User: The target is a tRNA/rRNA methyltransferase.

Target sequence: MQTDNLEQGFFGIGIQNGKTPENLGVLWRSAQNMGASFIYTIGNRYSKQACDTHKAVGAMPYFHYETFEDFYAHLPKGAMLVGVELNESAEHLEDFKHPRRCVYLLGAEDHGLSNQAIDKAHYLVKFKSTLSLNVSVAGSIVMYDRGMKTEFST

Starting minibinder sequence: SEQRKRDNRQTLRLLIDLAEKLDENPDATEDEIMQAGRDFLEDAKAYHEPDPEPLALILGAILNDAINR

Here is the predicted structure of the unmutated complex.
Amino acid sequence: MQTDNLEQGFFGIGIQNGKTPENLGVLWRSAQNMGASFIYTIGNRYSKQACDTHKAVGAMPYFHYETFEDFYAHLPKGAMLVGVELNESAEHLEDFKHPRRCVYLLGAEDHGLSNQAIDKAHYLVKFKSTLSLNVSVAGSIVMYDRGMKTEFST
Amino acid sequence: SEQRKRDNRQTLRLLIDLAEKLDENPDATEDEIMQAGRDFLEDAKAYHEPDPEPLALILGAILNDAINR
């Protein structure tokens, strides 16, 4: 079987300080179907039942981190952190070249990413309504864009 | 190809436009929401989509979010 290091690269996706388990479930379904290597949360814990909408034994792994510092210390080797945030320095998604190995980070709908996450992210991406959109919708759009593009920034 | 890159950018713009349109119209009825989804699909036919399942999932997420607001 071919490895994850084929031309599609490697990516994970997750939510910082999310409060809506249903959003994690929808994002999880999208991530599985779009080929994510893992999904994660930072801060708030969800019940397993709230996260389990399309669970199959041996499916995409889920990780939980108590703090951003813990998450950042455990970034996969060589992976770039890509935050989704409406910020002046953020690149427009339509012009963004995704890193071959990257981890996407979404913020909570009501306050976005923490300042620490913004400061540590290697890239920030935006599209017009990032902060107003449901986090699962925003994450799904980012993963779709990655899947349609064939060139990485690496 | 350059045509595929242009088509992909247009499909992305259509998705974002749909999500934004529905977000900006919280009073839309379910019929109006579903019609917006059908209009998106008709517009997207102009552009190549190599795997329809990811597009369908995203469209479903967008429409469901609007219906359940």

Expert: All structures and binding effects discussed here are computed, and none is measured experimentally.

User: What happens with L12→H/P54→I in the binder?

Expert: L12, in helix 1, rests against target L93, E94 and D145, while P54, in helix 3, meets target M34 and Y144. The modelled interface deteriorates sharply, so the starting design remains the current lead. No reliable bound arrangement emerges, leaving no new contacts to interpret. A polar histidine may suit the leucine's site poorly, but the two effects cannot be separated.

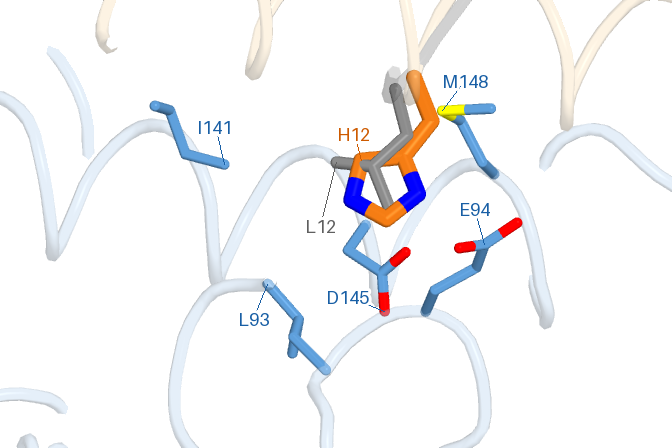
L12→H is shown near target L93, E94 and D145, with the old side chain gray, the new one orange and target residues blue. Throughout, dashed lines are the polar contacts of just the one model drawn; the discussion ignores those that don't recur across predictions.

User: How does D23→N fare?

Expert: Binder D23, in helix 1, hydrogen-bonds to target S132. The predicted effect is positive, and this variant becomes the current lead. N23 bonds to the backbone of S132 and lies against L133 in the same target loop. Unlike aspartate, asparagine is neutral and can donate a hydrogen bond, which may suit a site made of backbone and a nonpolar side chain.

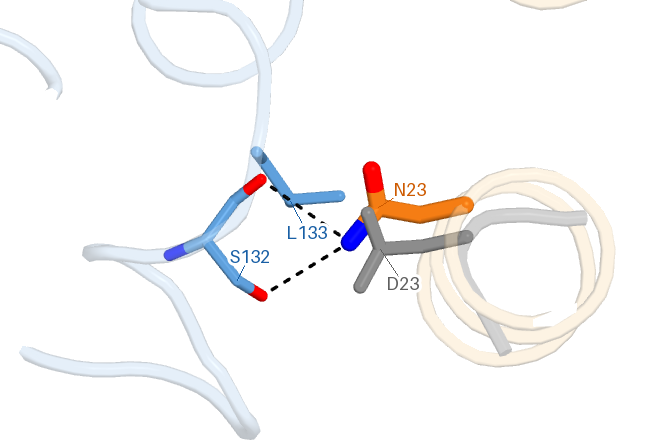
D23→N is shown beside target S132 and L133.

User: What about I58→V?

Expert: In the current lead, I58 of helix 3 presses against S140, I141 and Y144 on a target helix. The modelled interface improves greatly, and V58 is carried forward with N23. Valine touches the same residues while being one carbon smaller. It probably fits a tight space more comfortably, although the contacts alone do not explain so large a gain.

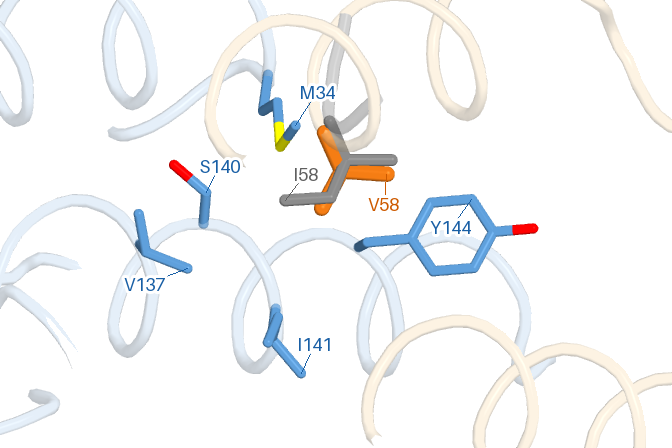
I58→V appears among target M34, V137, S140, I141 and Y144.

User: What does A19→F do?

Expert: Binder A19, in helix 1, touches target L133. The substitution is disfavored by the calculation, so alanine stays. The phenylalanine reaches target F127, V137 and I141, but binder E20 loses its salt bridge to target K128, and binder N23 loses its contacts with target S132 and L133. The ring may make room for itself by pushing its neighbors away from the target loop.

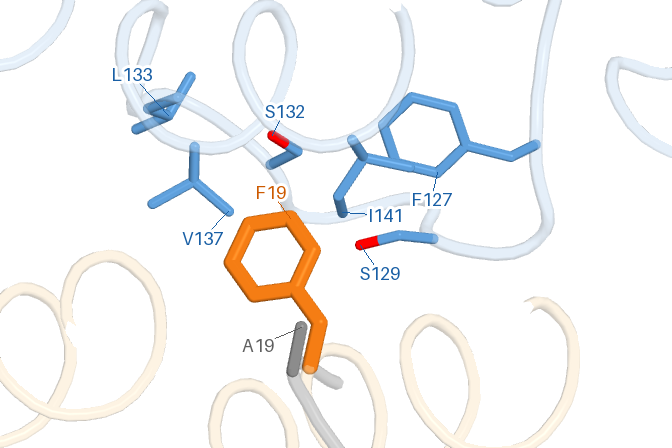
A19→F is drawn with target F127, L133, V137 and I141.

User: And R4→Y?

Expert: R4, near the start of binder helix 1, has no consistent target partner. The predicted effect is neutral, and the current lead stands. Tyrosine hydrogen-bonds to the backbone of target M148, and binder I16 picks up contact with target K128. A hydrogen bond at the rim may offer little over the bonds to water that it replaces.

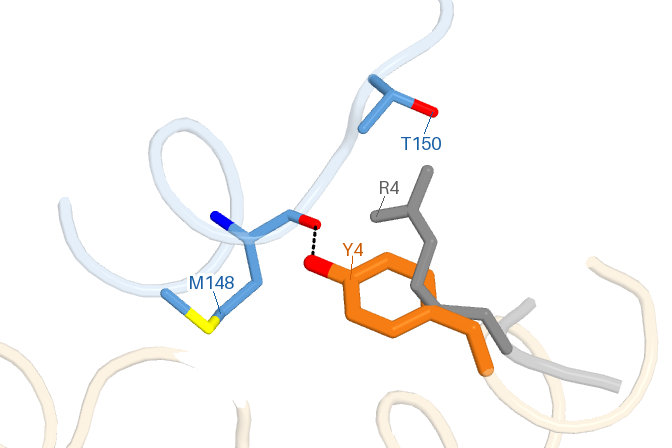
R4→Y is shown near target M148 and T150.

User: What comes of K5→E/K21→R?

Expert: Both lie in binder helix 1, where K5 forms a salt bridge with target E151 and K21 makes no lasting target contact. The modelled interface is about as good as before, and neither substitution is kept. E5 and R21 do not engage the target, while binder E20 gains contact with target S129. The salt bridge seems dispensable, perhaps because it is exposed to water.

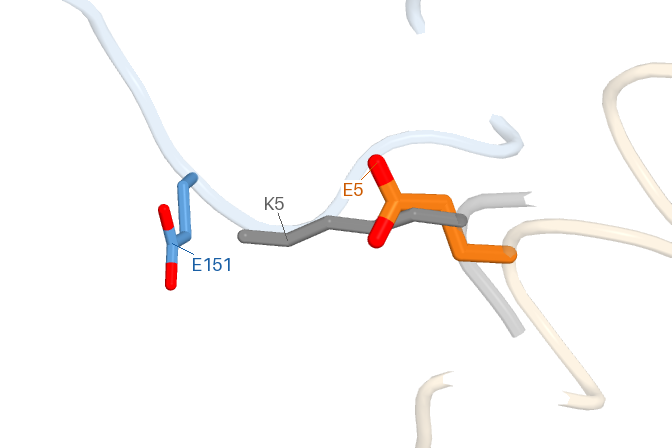
K5→E is shown with target E151.

User: How does L12→K compare?

Expert: Binder L12 sits against target L93, E94 and D145. Lysine here is computed to be highly unfavorable, and leucine is retained. K12 touches target M148 and forms a salt bridge with D145, but also approaches the target's positive K149. Elsewhere, binder N8 loses its hydrogen bond to target M148, R9 its salt bridge to target D95, and A19 its contact with target L133. Repulsion and the loss of nonpolar packing probably outweigh the new ion pair.

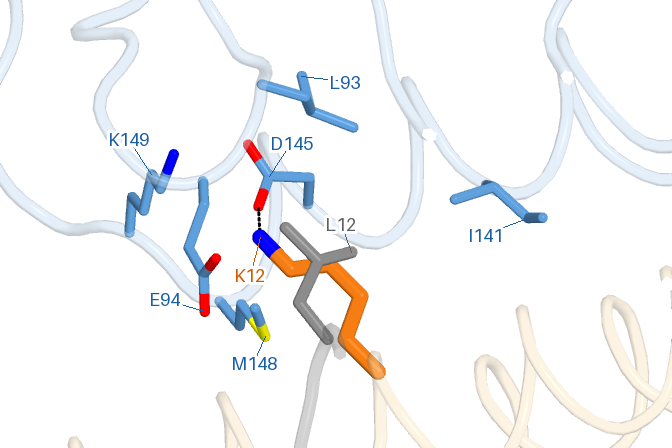
L12→K is drawn among target L93, E94, D145, M148 and K149.

User: What is the result of V58→F?

Expert: Binder V58 nestles against target S140, I141 and Y144. The calculation strongly disfavors this variant, so valine stays. Phenylalanine keeps those partners and adds target M34, yet binder L12 parts from target D145, P54 from target Y144, and N23 loses its hydrogen bond to target S132. Such scattered losses suggest that the ring wedges the proteins apart, consistent with valine also outperforming the larger isoleucine.

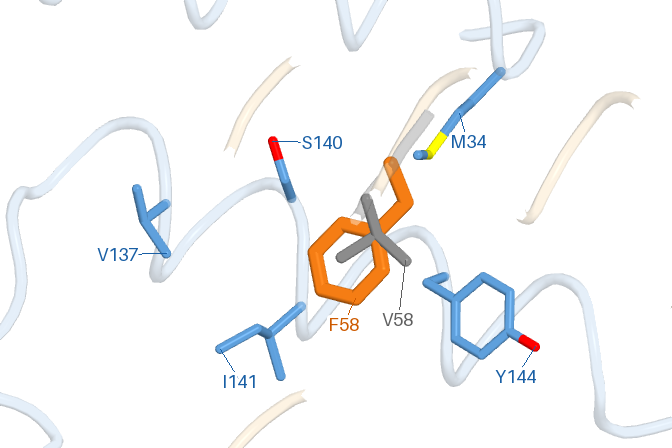
V58→F appears with target M34, S140, I141 and Y144.

User: What about L55→M?

Expert: L55, in binder helix 3, leans on target Y144. The prediction hardly moves, and the current lead is unchanged. Methionine only grazes Y144. Other contacts shift in both directions: binder R9 gains a salt bridge with target E94, for example, while binder E20 loses one with target K128. These changes may offset each other.

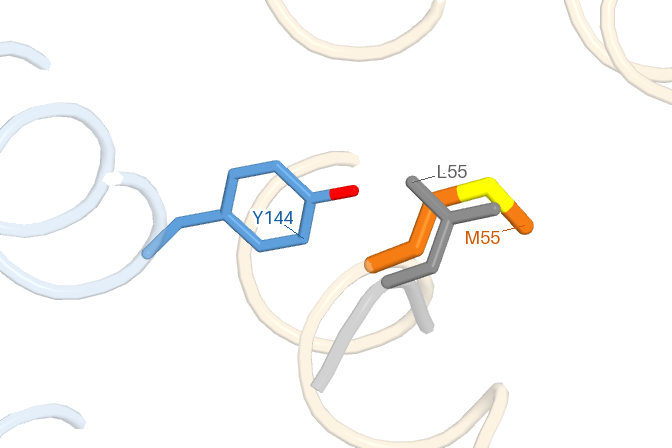
L55→M is shown next to target Y144.

User: How does D65→L turn out?

Expert: Binder D65, late in helix 3, hydrogen-bonds to target N134 and touches both it and V137. The predicted effect is negative, so aspartate remains. Leucine contacts target V26 and N134, but its side chain cannot make the hydrogen bond, and binder N23 also loses its bond to target S132. This site appears to prefer a compact polar group.

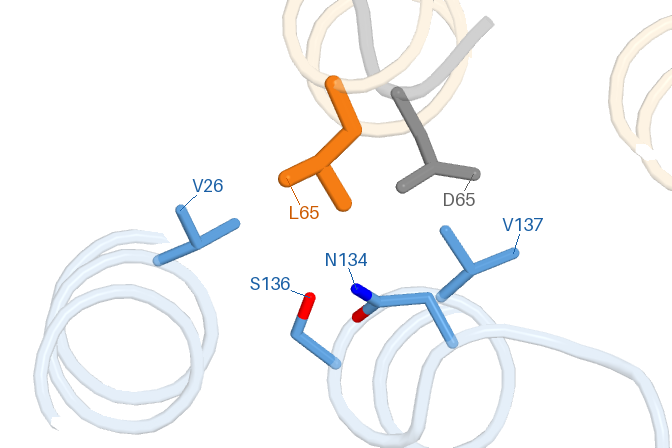
D65→L is drawn with target V26, N134 and V137.

User: What happens with R4→A?

Expert: Binder R4 has no stable hold on the target. The calculation shows no real preference, and arginine is kept. Alanine makes no steady contact either. With arginine, tyrosine and alanine all faring alike, this position probably contributes little to the interface.

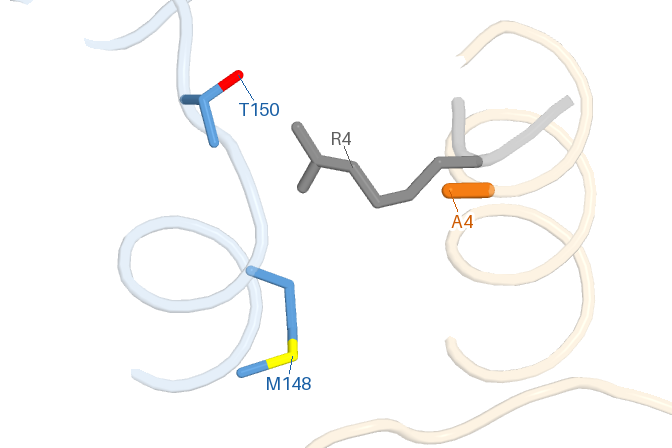
R4→A appears near target M148 and T150.

User: And L57→S?

Expert: Binder L57, in helix 3, lies against N33 and M34 on a target helix. The modelled interface holds level, and the substitution is not adopted. Serine still touches M34 and now hydrogen-bonds to N33, which may compensate for its smaller nonpolar surface. Meanwhile, binder E20 gains a hydrogen bond to target S129 as N23 loses its bond to target S132.

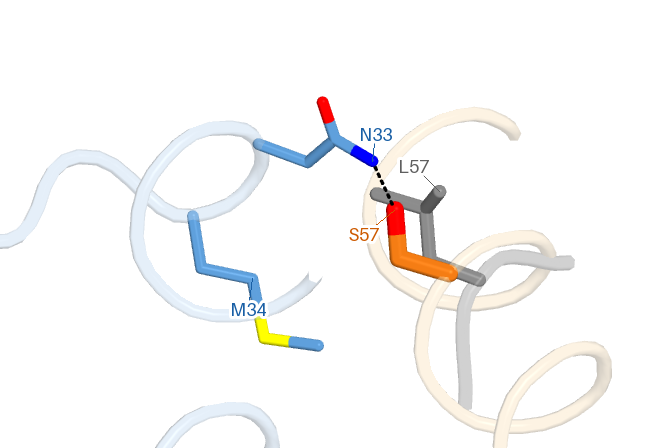
L57→S is shown beside target N33 and M34.

User: What does A19→I/L57→M do?

Expert: Binder A19 contacts target L133, and binder L57 contacts target N33 and M34. Together the substitutions are computed to be unfavorable, and both are dropped. I19 still meets L133, while M57 touches target R29 and N33 but leaves M34. Binder E20 exchanges target K128 for S129 and L131, and binder L12 loses target D145. Crowding at position 19 would agree with the phenylalanine result, but the methionine could also be responsible.

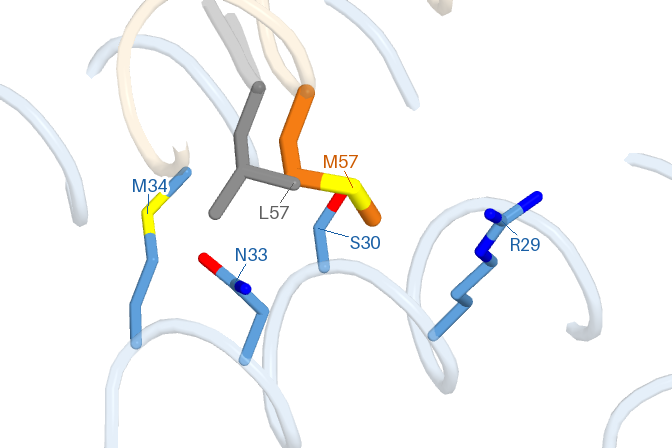
L57→M is drawn with target R29, S30, N33 and M34.

User: How about P54→A/L57→I?

Expert: In the current lead, P54 rests on target Y144 and M148, and L57 on target N33 and M34. The pair is favored by the calculation and joins N23 and V58 in the current lead. A54 retains Y144, while I57 adds target S30 to the leucine's partners. In the binder's nearby loop, E49 settles against target Y144 and P50 against target M148. Replacing the rigid proline may let that loop adjust, and isoleucine may fit the target helix better, but neither can be credited alone.

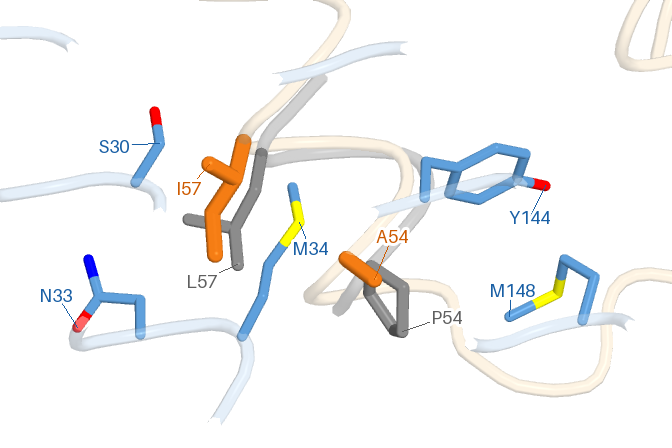
P54→A/L57→I is shown with target S30, N33, M34, Y144 and M148.

User: What follows from D65→N?

Expert: Binder D65 touches target N134 and V137, with a hydrogen bond to N134. The predicted effect is negligible, so D65 stays. Asparagine keeps both neighbors without the hydrogen bond. Neither that bond nor the charge seems essential, then, and the leucine result more likely reflects shape, polarity or the lost V137 contact.

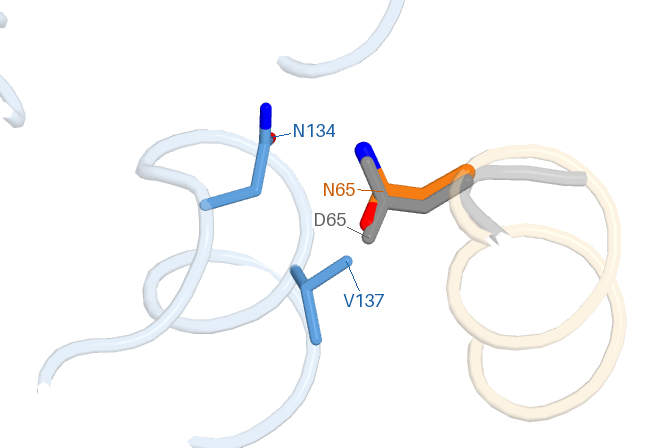
D65→N appears beside target N134 and V137.

User: How does E49→V fare?

Expert: From the binder's loop, E49 lies against target Y144 and hydrogen-bonds to it. This variant is computed to be on a par with the current lead and is not taken up. Valine gives up the bond and only brushes the tyrosine. The loss may matter little because several other binder residues surround Y144.

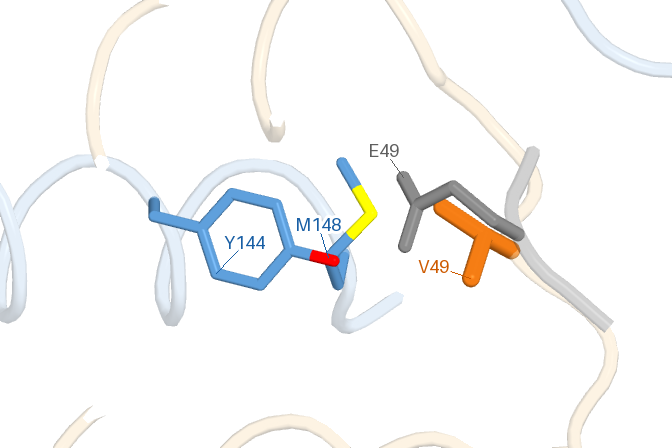
E49→V is drawn near target Y144 and M148.

User: What about E20→V?

Expert: In the current lead, E20 of helix 1 makes only glancing contact with target K128 and T130. The modelled interface neither improves nor deteriorates appreciably, and glutamate remains. Valine rests against K128, presumably along the nonpolar stretch of the lysine, so a negative charge does not appear necessary here.

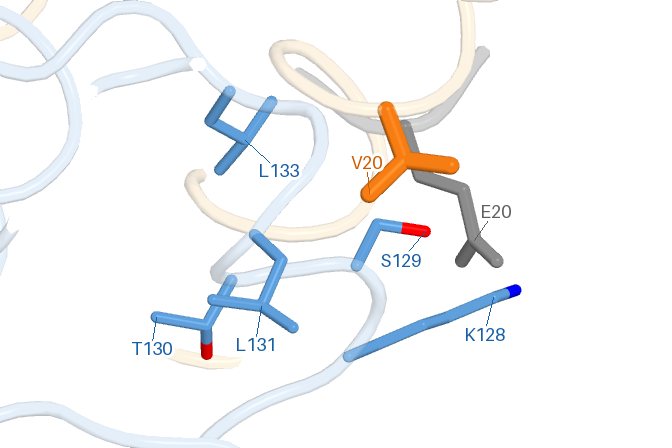
E20→V is shown by target K128, S129, T130 and L131.

User: What is predicted for N23→A?

Expert: Binder N23 only skims target L131 and S132 in the current lead. The calculation rates the two designs about equally, and N23 is kept. Alanine lightly touches L131. Binder E20 gains a hydrogen bond to the backbone of target T130 and binder E24 meets L131, while binder R13 comes near the like-charged target K128. Asparagine's earlier advantage may therefore owe more to removing aspartate's charge than to a particular hydrogen bond.

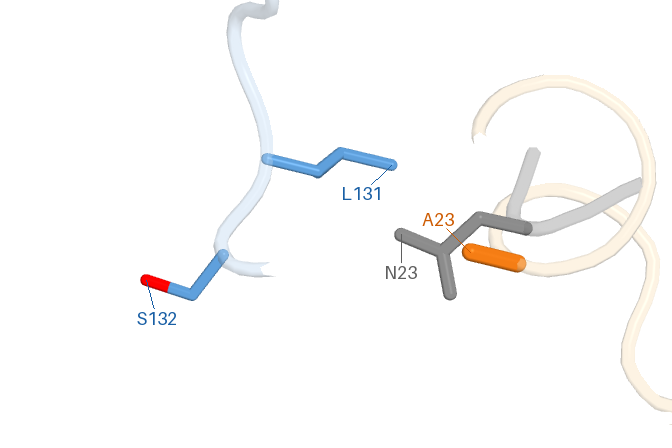
N23→A appears with target L131 and S132.

User: And L55→V?

Expert: Binder L55 contacts target Y144. The predicted effect is again neutral, leaving the current lead in place. Valine still reaches Y144, although binder E49 no longer rests against that ring, and binder R9 gains a hydrogen bond to the backbone of target E94. Position 55 seems to accept nonpolar side chains of several sizes.

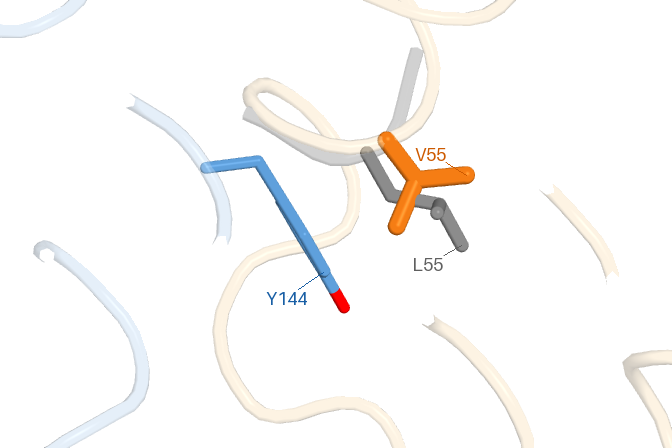
L55→V is drawn beside target Y144.

User: Which design comes out best overall, and what does this target want from a binder?

Expert: The best design carries D23→N/P54→A/L57→I/I58→V. Its interface is modelled with confidence and is computed to be far more favorable than that of the starting design.

Final sequence: SEQRKRDNRQTLRLLIDLAEKLNENPDATEDEIMQAGRDFLEDAKAYHEPDPEALAIVLGAILNDAINR

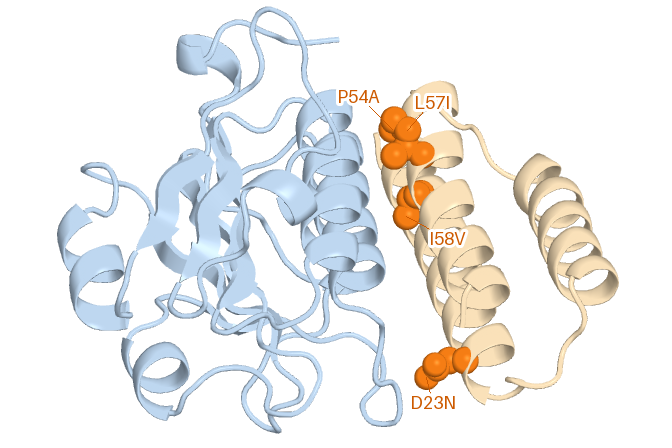
The whole final complex shows the target in pale blue and the binder in pale orange, with side chains that differ from the start as orange spheres.

The predictions favor a closely fitted, largely nonpolar surface against the target helix that bears S140, I141, Y144 and D145. Binder T11, L15, A54, L55 and V58 gather around target Y144. The clearest preferences are for valine at binder position 58, over isoleucine or phenylalanine, and leucine at 12, over lysine. Alanine is favored at 19, facing target L133. Alanine at 54 and isoleucine at 57 are favored as a pair, with the isoleucine covering target S30, N33 and M34.

Along the target loop, the calculations prefer a small neutral residue at binder position 23, asparagine or alanine, and a compact polar one at 65, aspartate or asparagine. Binder positions 4, 5, 20, 21, 49 and 55 tolerate the substitutions examined, with no predicted gain.

The predictions argue against bulky rings at 19 or 58, a positive charge at 12 and leucine at 65. An added contact or salt bridge is not enough by itself: the modelled interface fares best when a side chain fits its own site without displacing its neighbors from theirs.